The surface that this binder covers is one face of a helix on the target, together with the loop and short strand that follow it. Aromatic and aliphatic side chains line the helix, with an arginine near one end and serines further along, while the loop and strand carry acidic groups. The target is a polymerase beta nucleotidyltransferase domain-containing protein from unclassified Chloroflexota, possibly just one domain of it.

Target sequence: MTADRDWLRRFCYNLCMELSEEQRQKLRELGEKFDLELVLLYGSRIKGTSHEGSDVDIAVFTKKPIDFRTFLSLYSALSEVLAPLEGELDLVDLRGKDPLFLYQIFANSWLLYGDPTAYNEFRAFAFRNYFDSRDIFRLEKILVHRYQEYLNKTYAR

The starting design was a two-helix minibinder of 67 residues: SRKEIKEFLKLIIYEYTKKVAKVKRKIKKGDGSPKTKKELKKYSSIAAIYLALLSIHEALFGDDDDQ

Predicted complex (target, then binder):
């Protein structure tokens, strides 16, 4: 438990030290402009499996649902802020994603923007929601299949 | 289906938005060759055309999507 937590912090800490103060300030301004709750870095760059040209995987959690055109504007703005990082920027909006996806993101992510307390509350919620789904599956397989279908229908909206 | 067509259009638009962003970074870093500027124009035009198609699709069939 302690070693796992230290491992995650070490990987996240190393990556986050590469952002300049100018990039951090621009990211804060972008978060305010688009009314973002969280901006997270995840994927290969967090896990230590990255290489030259690896994607820069960014997840955002918006305070309100955003339409597709706003999503594209956010992508363009983030791309300019994160330009010094090599690789293709990939962006996902966490609103409406299923519990497994959220668990995977929050399990291995670094907070780039947002209230750390809110981030930890979302992490706790994502872990609890995912593990509750697994506990149901341990009891009966049919319940897990129906629960997964419900979440997919709900979050695919 | 209509929903599948809309999601397909969004996917194409997003992919070309990423291509535009990549080329813009190359130009900002000083790689403003005629080839690079031609790529910017091409990718931007493709993204704009598909955005227009998405707008037409939404006007014809409604936007039932909550986002």
């Amino acid at each position: 438990m302690t070693a796992d937590r230290d491992w995650l912090r070490r990987f996240c800490y190393n990556l986050c030290m590469e952002l300049s103060e100018e990039q951090r300030q621009k990211l804060r301004e972008l978060g305010e402009k688009f009314d973002l709750e969280l901006v997270l870095l995840y994927g290969s760059r967090i896990k230590g499996t990255s290489h030259e040209g690896s994607d820069v995987d960014i997840a955002v959690f918006t305070k309100k649902p955003i339409d597709f055109r706003t999503f594209l504007s956010l992508y363009s703005a983030l791309s300019e802020v994160l330009a010094p990082l090599e690789g293709e920027l990939d962006l996902v909006d966490l609103r409406g994603k299923d519990p497994l996806f959220l668990y995977q993101i929050f399990a291995n992510s670094w907070l780039l923007y947002g209230d750390p307390t809110a981030y930890n509350e979302f992490r706790a919620f994502a872990f609890r929601n995912y593990f509750d789904s697994r506990d149901i599956f341990r009891l009966e397989k049919i319940l897990v299949h129906r629960y997964q279908e419900y979440l997919n229908k709900t979050y695919a909206r | 289906s209509r929903k599948e067509i809309k999601e397909f259009l969004k996917l194409i638009i997003y992919e070309y938005t990423k291509k535009v962003a990549k080329v813009k970074r190359k130009i900002k870093k000083g790689d403003g060759s005629p080839k690079t500027k031609k790529e910017l124009k091409k990718y931007s035009s493709i993204a704009a055309i598909y955005l227009a198609l998405l707008s037409i699709h939404e006007a014809l069939f409604g936007d039932d999507d909550d986002q």

All structures were computed, and calculation rather than experiment decided whether a mutation strengthened binding, weakened it or left it alone. Below, residues numbered 68 or higher belong to the target, and lower numbers to the binder. The starting design served as the initial running best, and each new design was built from the running best and compared with it.

The first design changed tyrosine 14 to valine and aspartate 66 to glutamine, and it scored below the start. Tyr14, on the first helix, had rested against Phe71, Leu72 and Tyr75 and hydrogen-bonded to Asp90 and the Leu91 backbone. Valine, short and lacking a hydroxyl, reached only Phe68, and Lys18 also lost its salt bridge to Glu88. Position 66, in the tail, made no lasting contact either way, so losing the tyrosine was the likelier cause.

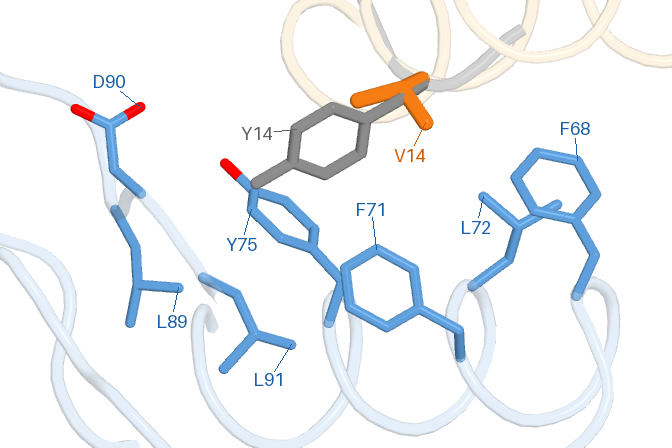
Tyrosine 14 to valine near Phe71, Tyr75 and Leu91, with the old side chain gray, the new one orange and target residues blue. These views use one predicted model apiece and draw its polar contacts as dashes; the text goes by what most predictions agree on, which may be fewer bonds.

Next came lysine 10 to isoleucine, lysine 18 to asparagine, leucine 51 to aspartate and aspartate 66 to tyrosine. The modelled interface deteriorated sharply, and the binder could not be placed reliably. Lys10 had touched Phe68, while Lys18 had lain along Tyr75 and paired with Glu88 and Asp90. Neutral asparagine cannot form those salt bridges, and Asp51 would put a charge near Leu72, so either might have contributed.

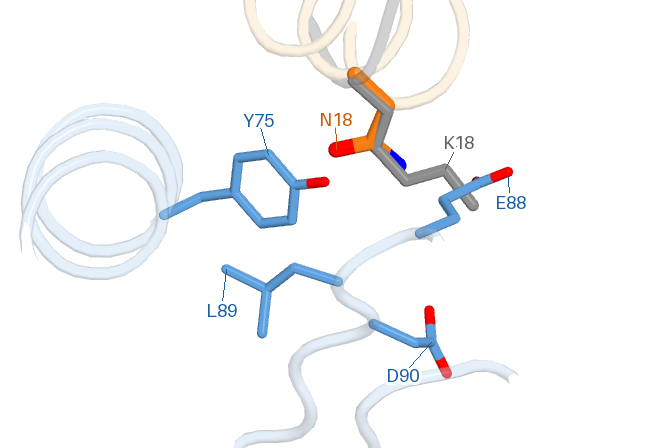
Lysine 18 to asparagine, laid onto the earlier pose beside Tyr75, Glu88 and Asp90.

Lysine 29 to arginine, paired with aspartate 66 to asparagine, was computed to be favorable. Lys29 had made no steady contact, whereas arginine just reached Glu86 in the target's loop. Asn66 stayed clear of the target. Both changes plausibly suited an acidic surface, one extending a positive group and the other removing a negative charge, though so faint a contact explains little. This became the running best.

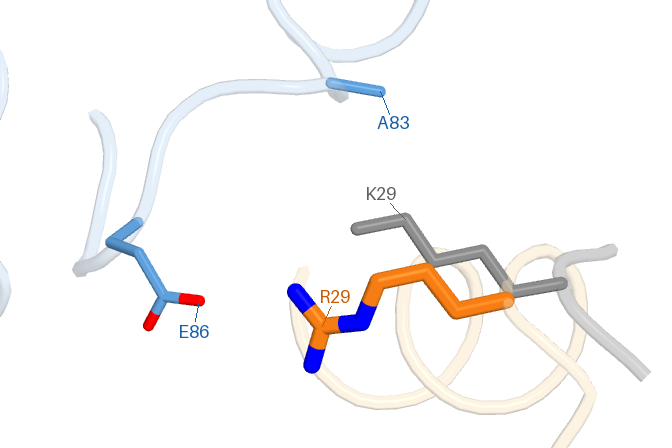
Lysine 29 to arginine, with Ala83 and Glu86.

A design with lysine 10 to alanine, isoleucine 13 to leucine, alanine 21 to glutamate and arginine 25 to lysine scored far below it, and no dependable binding arrangement emerged. Lys10 and Ile13 had covered Phe68, and Ala21 had grazed Tyr75 and Ser79. Arg25 had leaned on Ala83 and hydrogen-bonded to Ser79 and the Gly87 backbone. Lysine keeps the charge but lacks arginine's broad array of donors, one possible reason among several.

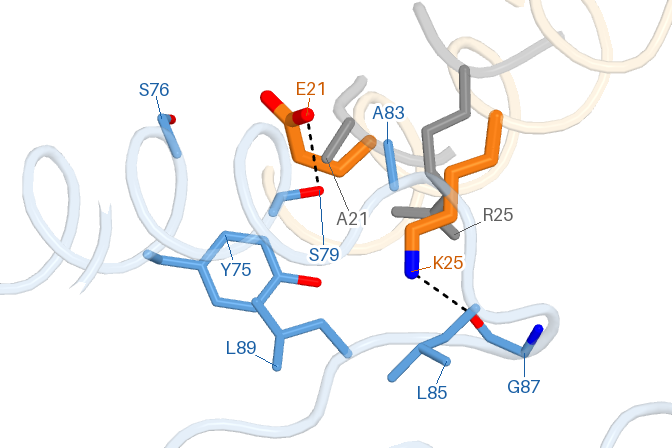
Arginine 25 to lysine and alanine 21 to glutamate, with Tyr75, Ser79, Ala83 and Gly87.

Changing isoleucine 13 to tyrosine, tyrosine 14 to alanine, arginine 25 to methionine and leucine 51 to tyrosine was expected to hurt greatly. The model no longer settled on a position for the binder. Alanine removed the ring that had met Phe71 and Tyr75, and methionine could not supply Arg25's hydrogen bonds. The new tyrosines may also have crowded the space around Phe68, Arg69 and Leu72.

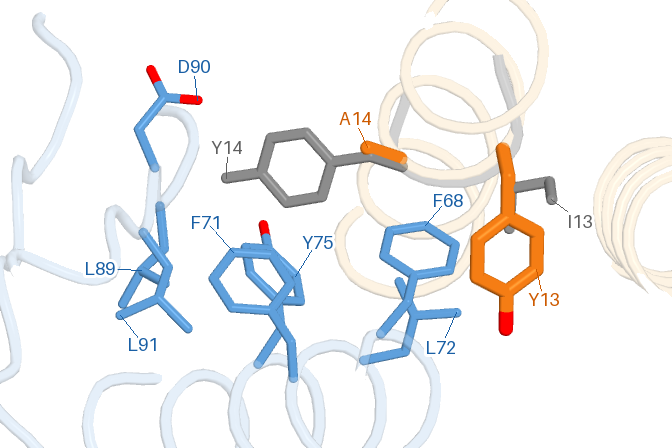
Tyrosine 14 to alanine and isoleucine 13 to tyrosine, laid onto the earlier pose near Phe68, Phe71, Leu72 and Tyr75.

With serine 45 to isoleucine, alanine 47 to phenylalanine, leucine 51 to methionine and aspartate 63 to asparagine, the modelled interface improved. On the second helix, Phe47 reached Leu72, which alanine had not, and Met51 settled against Arg69, which leucine had only brushed. Ile45 and Asn63 made no regular contact. Elsewhere, Ala21 closed onto Tyr75, and Arg25 and Arg29 gained hydrogen bonds to the Leu85 backbone. Better nonpolar coverage probably helped seat the binder, and all four mutations entered the running best.

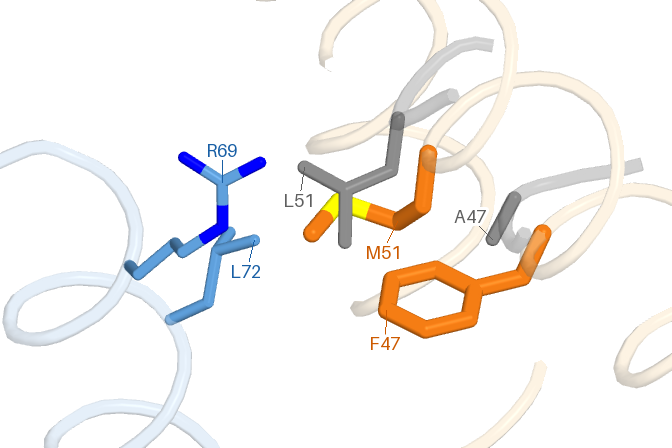
Leucine 51 to methionine and alanine 47 to phenylalanine, with Arg69 and Leu72.

The following design combined isoleucine 13 to phenylalanine, threonine 17 to arginine, arginine 25 to lysine and glutamate 58 to serine. It was computed to be highly unfavorable, with the binder's placement uncertain. Thr17 had sat against Leu72 and Tyr75, an awkward setting for a long, charged side chain. Serine could not keep Glu58's salt bridge to Arg69, and lysine was again unlikely to reproduce Arg25's hydrogen bonds.

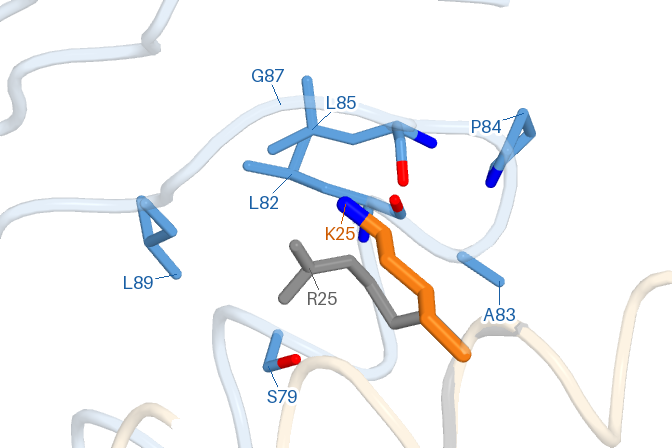
Arginine 25 to lysine, laid onto the earlier pose beside Ser79, Ala83, Leu85 and Gly87.

Isoleucine 13 to tyrosine, alanine 21 to arginine, arginine 25 to glutamate and arginine 29 to methionine together scored far below the running best. No trustworthy complex was obtained. Arg25 and Arg29 had held the target's loop through backbone hydrogen bonds, which neither replacement side chain can donate. Glu25 would also bring negative charge toward an acidic region, and the added bulk at 13 and 21 may have compounded matters.

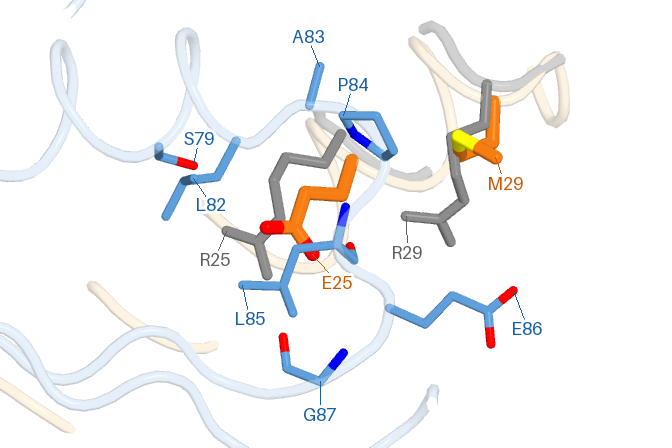
Arginine 25 to glutamate and arginine 29 to methionine, laid onto the earlier pose along Ala83, Leu85, Glu86 and Gly87.

When isoleucine 13 to alanine was paired with alanine 21 to aspartate, the modelled interface deteriorated markedly. The binder shifted: position 13 left Phe68 and Leu72 for Phe127, and position 21 left Tyr75 to graze Arg128. Trimming a hydrophobic contact while adding a charge may have loosened the original fit in this background.

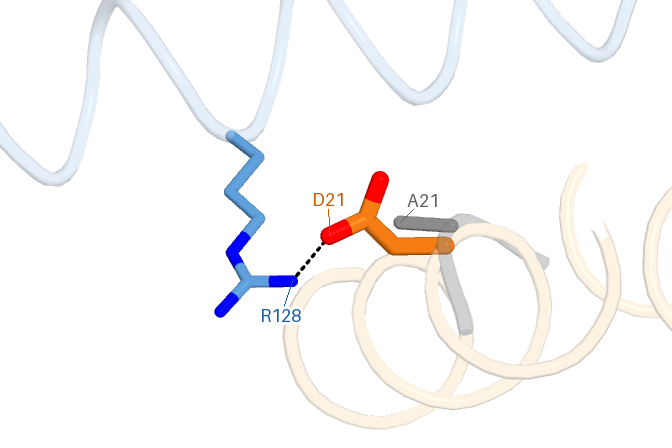
Alanine 21 to aspartate near Arg128, with the old binder laid onto the new pose.

Another design carried lysine 10 to phenylalanine, tyrosine 14 to isoleucine, lysine 18 to phenylalanine and glutamate 58 to alanine. These were expected to hurt badly, and the model gave no convincing placement. The nonpolar replacements could not maintain Tyr14's hydrogen bond to Leu91 or the salt bridges from Lys18 to Asp90 and Glu58 to Arg69. Hydrophobic surface apparently did not compensate for those polar links.

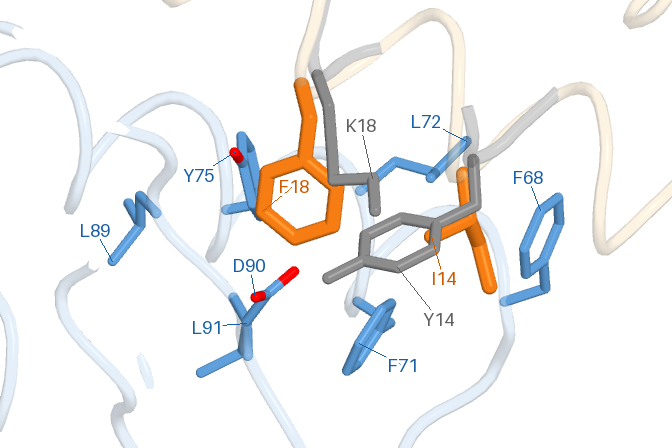
Tyrosine 14 to isoleucine and lysine 18 to phenylalanine, laid onto the earlier pose near Phe71, Tyr75, Asp90 and Leu91.

Lysine 10 to leucine, lysine 22 to arginine, arginine 25 to tyrosine and methionine 51 to glutamate proved strongly unfavorable in the calculation, leaving the binding mode unresolved. Lys22 had only skimmed Glu86, Gly87 and Glu88. Likelier causes were the rigid tyrosine, poorly suited to Arg25's several hydrogen bonds, and the loss of methionine's nonpolar contact with Arg69, even though glutamate offered a complementary charge.

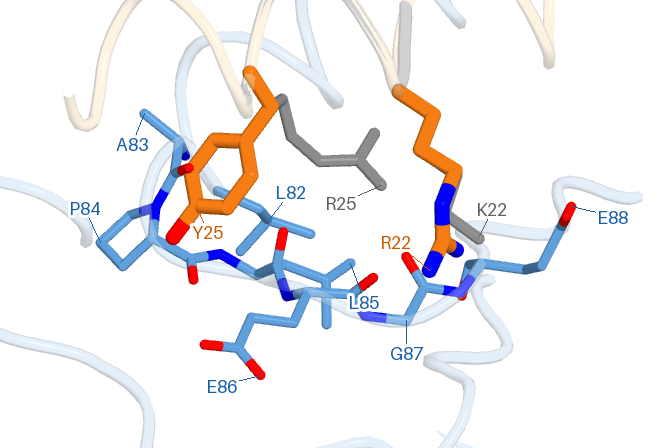
Arginine 25 to tyrosine and lysine 22 to arginine, laid onto the earlier pose beside Ala83, Leu85, Glu86 and Glu88.

The combination of isoleucine 13 to aspartate, lysine 18 to tyrosine, methionine 51 to alanine and serine 55 to threonine also scored far below the running best, without a credible docked structure. Aspartate would place a charge against Phe68 and Leu72, and tyrosine could not form the Asp90 salt bridge. Arg69 stood to lose Met51's cover and perhaps Ser55's hydrogen bond. The effects could not be separated.

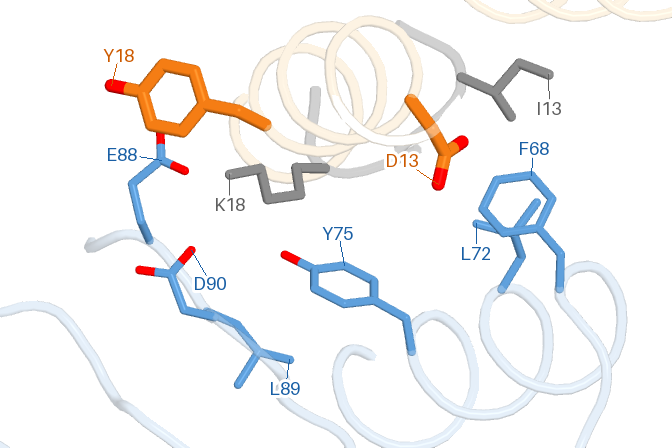
Lysine 18 to tyrosine and isoleucine 13 to aspartate, laid onto the earlier pose near Phe68, Leu72, Tyr75 and Asp90.

Alanine 21 to aspartate returned alongside leucine 60 to isoleucine, and the pair was computed to be very unfavorable. Asp21 kept the Tyr75 contact and added a hydrogen bond to Ser76, while position 60 remained off the interface. However, both arginines lost their bonds to the Leu85 backbone, and Arg29 left Glu86. The local gain seems to have been outweighed by a weaker hold on the loop.

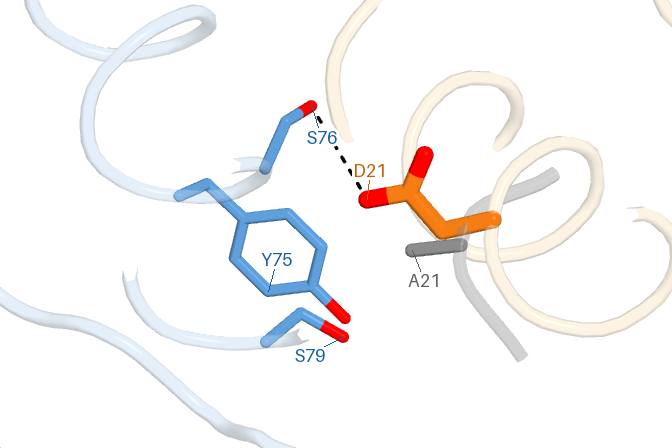
Alanine 21 to aspartate, with Tyr75, Ser76 and Ser79.

Lysine 10 to methionine with lysine 22 to asparagine was expected to hurt. Methionine still touched Phe68, but Asn22 skimmed only Gly87, no longer reaching Glu86 or Glu88, and Arg25 lost its bond to Leu85. Removing two positive charges may have reduced attraction to this acidic target, even though neither lysine had formed a salt bridge.

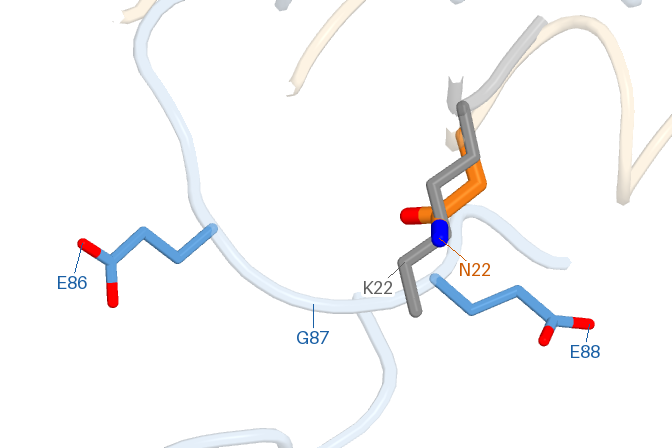
Lysine 22 to asparagine, with Glu86, Gly87 and Glu88.

A design joining isoleucine 13 to alanine, threonine 17 to leucine, alanine 21 to aspartate and tyrosine 50 to tryptophan scored above the running best and replaced it. Ala13 retained Phe68 but released Leu72, which Tyr14 and Met51 now touched; Tyr14 also reached Phe68. Leu17 lay against Leu72 and Tyr75, as threonine had. Asp21 met Tyr75 and Ser79 and hydrogen-bonded to Ser76.

Ala13 and Asp21 had scored poorly as a pair, so Leu17, Trp50 or both made the difference. Since Trp50 had no consistent target contact, leucine is the more direct explanation, perhaps restoring nonpolar bulk one helical turn from the smaller Ala13.

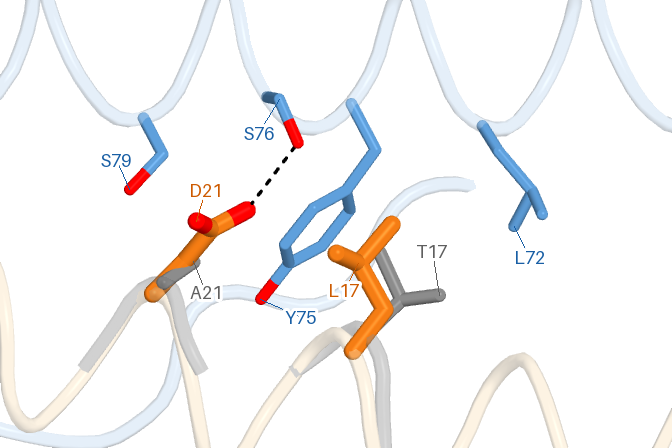
Threonine 17 to leucine and alanine 21 to aspartate, with Leu72, Tyr75, Ser76 and Ser79.

After lysine 28 to aspartate and phenylalanine 47 to leucine, the modelled interface deteriorated substantially. Lys28 had rested on Ala83 and Phe47 on Leu72, and neither replacement held its contact. Both were probably too short, and aspartate added negative charge near an acidic surface. A regained salt bridge from Lys18 to Glu88 did not offset the losses.

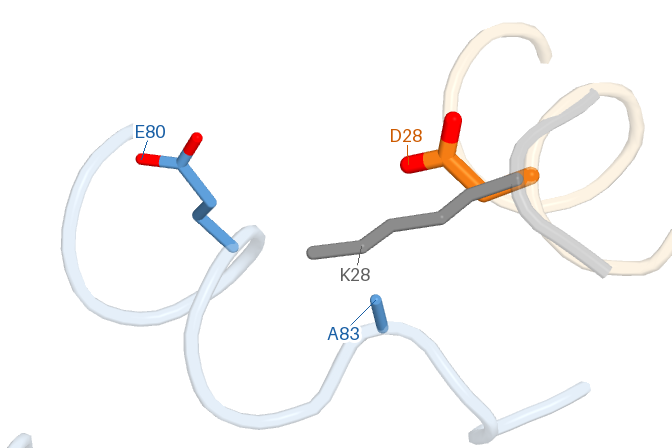
Lysine 28 to aspartate, with Glu80 and Ala83.

Lysine 10 to glutamate, leucine 17 to threonine, arginine 29 to asparagine and methionine 51 to leucine were computed to be strongly unfavorable together. Glu10 and Thr17 kept the same partners as their predecessors. Asn29, however, lost Pro84, Glu86 and the bond to Leu85, while Leu51 only grazed Arg69 and Leu72. Shorter reach at both sites probably mattered, as may the charge reversal at 10.

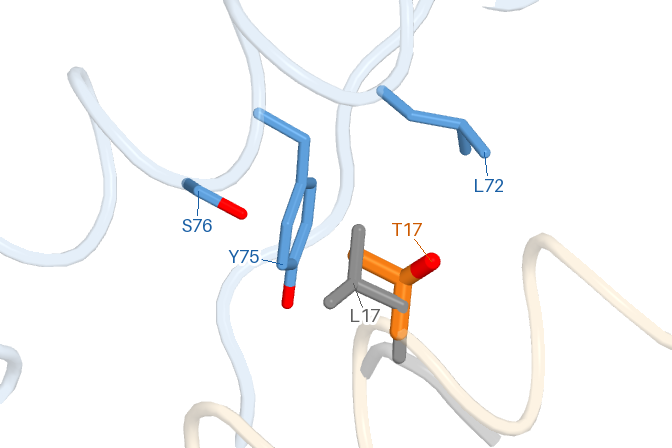
Leucine 17 to threonine, with Leu72, Tyr75 and Ser76.

Alanine 13 to arginine, tyrosine 14 to methionine, arginine 29 to glutamine and phenylalanine 47 to tyrosine gave a design that scored far below the running best and could not be positioned with confidence. Methionine lacked the ring and hydroxyl with which Tyr14 had spanned the hydrophobic patch and bonded to Leu91. Arg13 and Tyr47 would introduce polar groups beside Phe68 and Leu72, and glutamine might fall short of the loop.

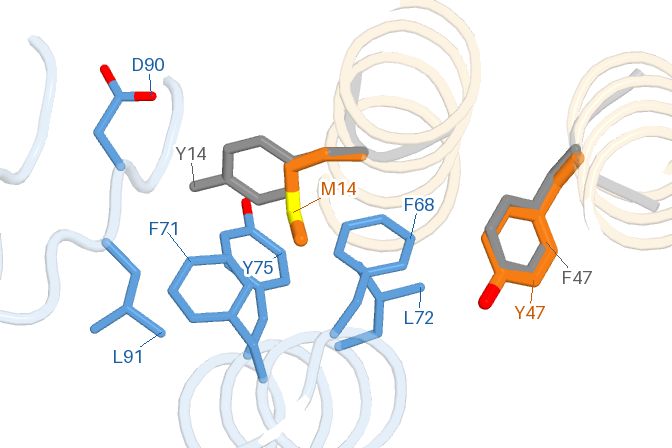
Tyrosine 14 to methionine and phenylalanine 47 to tyrosine, laid onto the earlier pose near Phe68, Leu72, Tyr75 and Leu91.

The best design overall was therefore the one that introduced Ala13, Leu17, Asp21 and Trp50, having inherited Arg29, Ile45, Phe47, Met51, Asn63 and Asn66. It scored far above the start, and its interface was predicted with confidence.

Its sequence: SRKEIKEFLKLIAYEYLKKVDKVKRKIKRGDGSPKTKKELKKYSIIFAIWMALLSIHEALFGNDDNQ

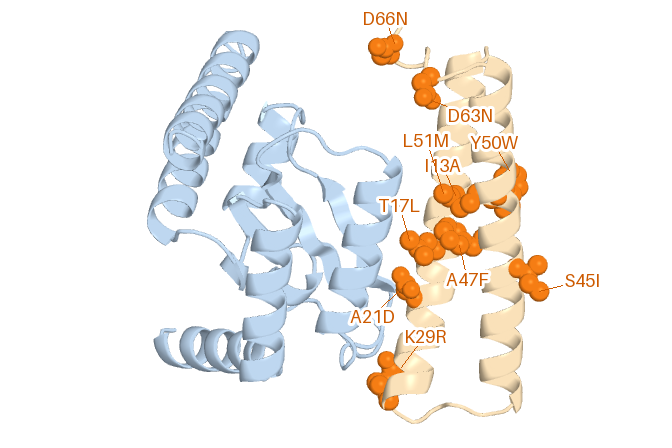
The final complex, with the target pale blue, the binder pale orange and side chains that differ from the start as orange spheres.

Because mutations always came in groups, the preferences at single positions remain inferences. The predictions favor nonpolar cover over the target's Phe68, Leu72 and Tyr75, supplied by leucine at binder position 17, phenylalanine at 47, methionine at 51 and leucine at 54. Tyrosine at 14 suits the center, combining a ring for that patch with a hydrogen bond to Leu91. Alanine at 13 and aspartate at 21 were favored only alongside Leu17 and Trp50.

Around this core, the predictions favor long, positive side chains: Lys10 over Phe68, Lys18 for Asp90, Lys22 near the acidic loop, Lys28 against Ala83, and arginines at 25 and 29 to bond with the loop's backbone. Arg69 calls for polar partners, Ser55 and Glu58. They argue against replacing Tyr14 or Arg25, placing aromatic or charged groups at 13, shortening 47 or 51, and stripping positive charge from the first helix.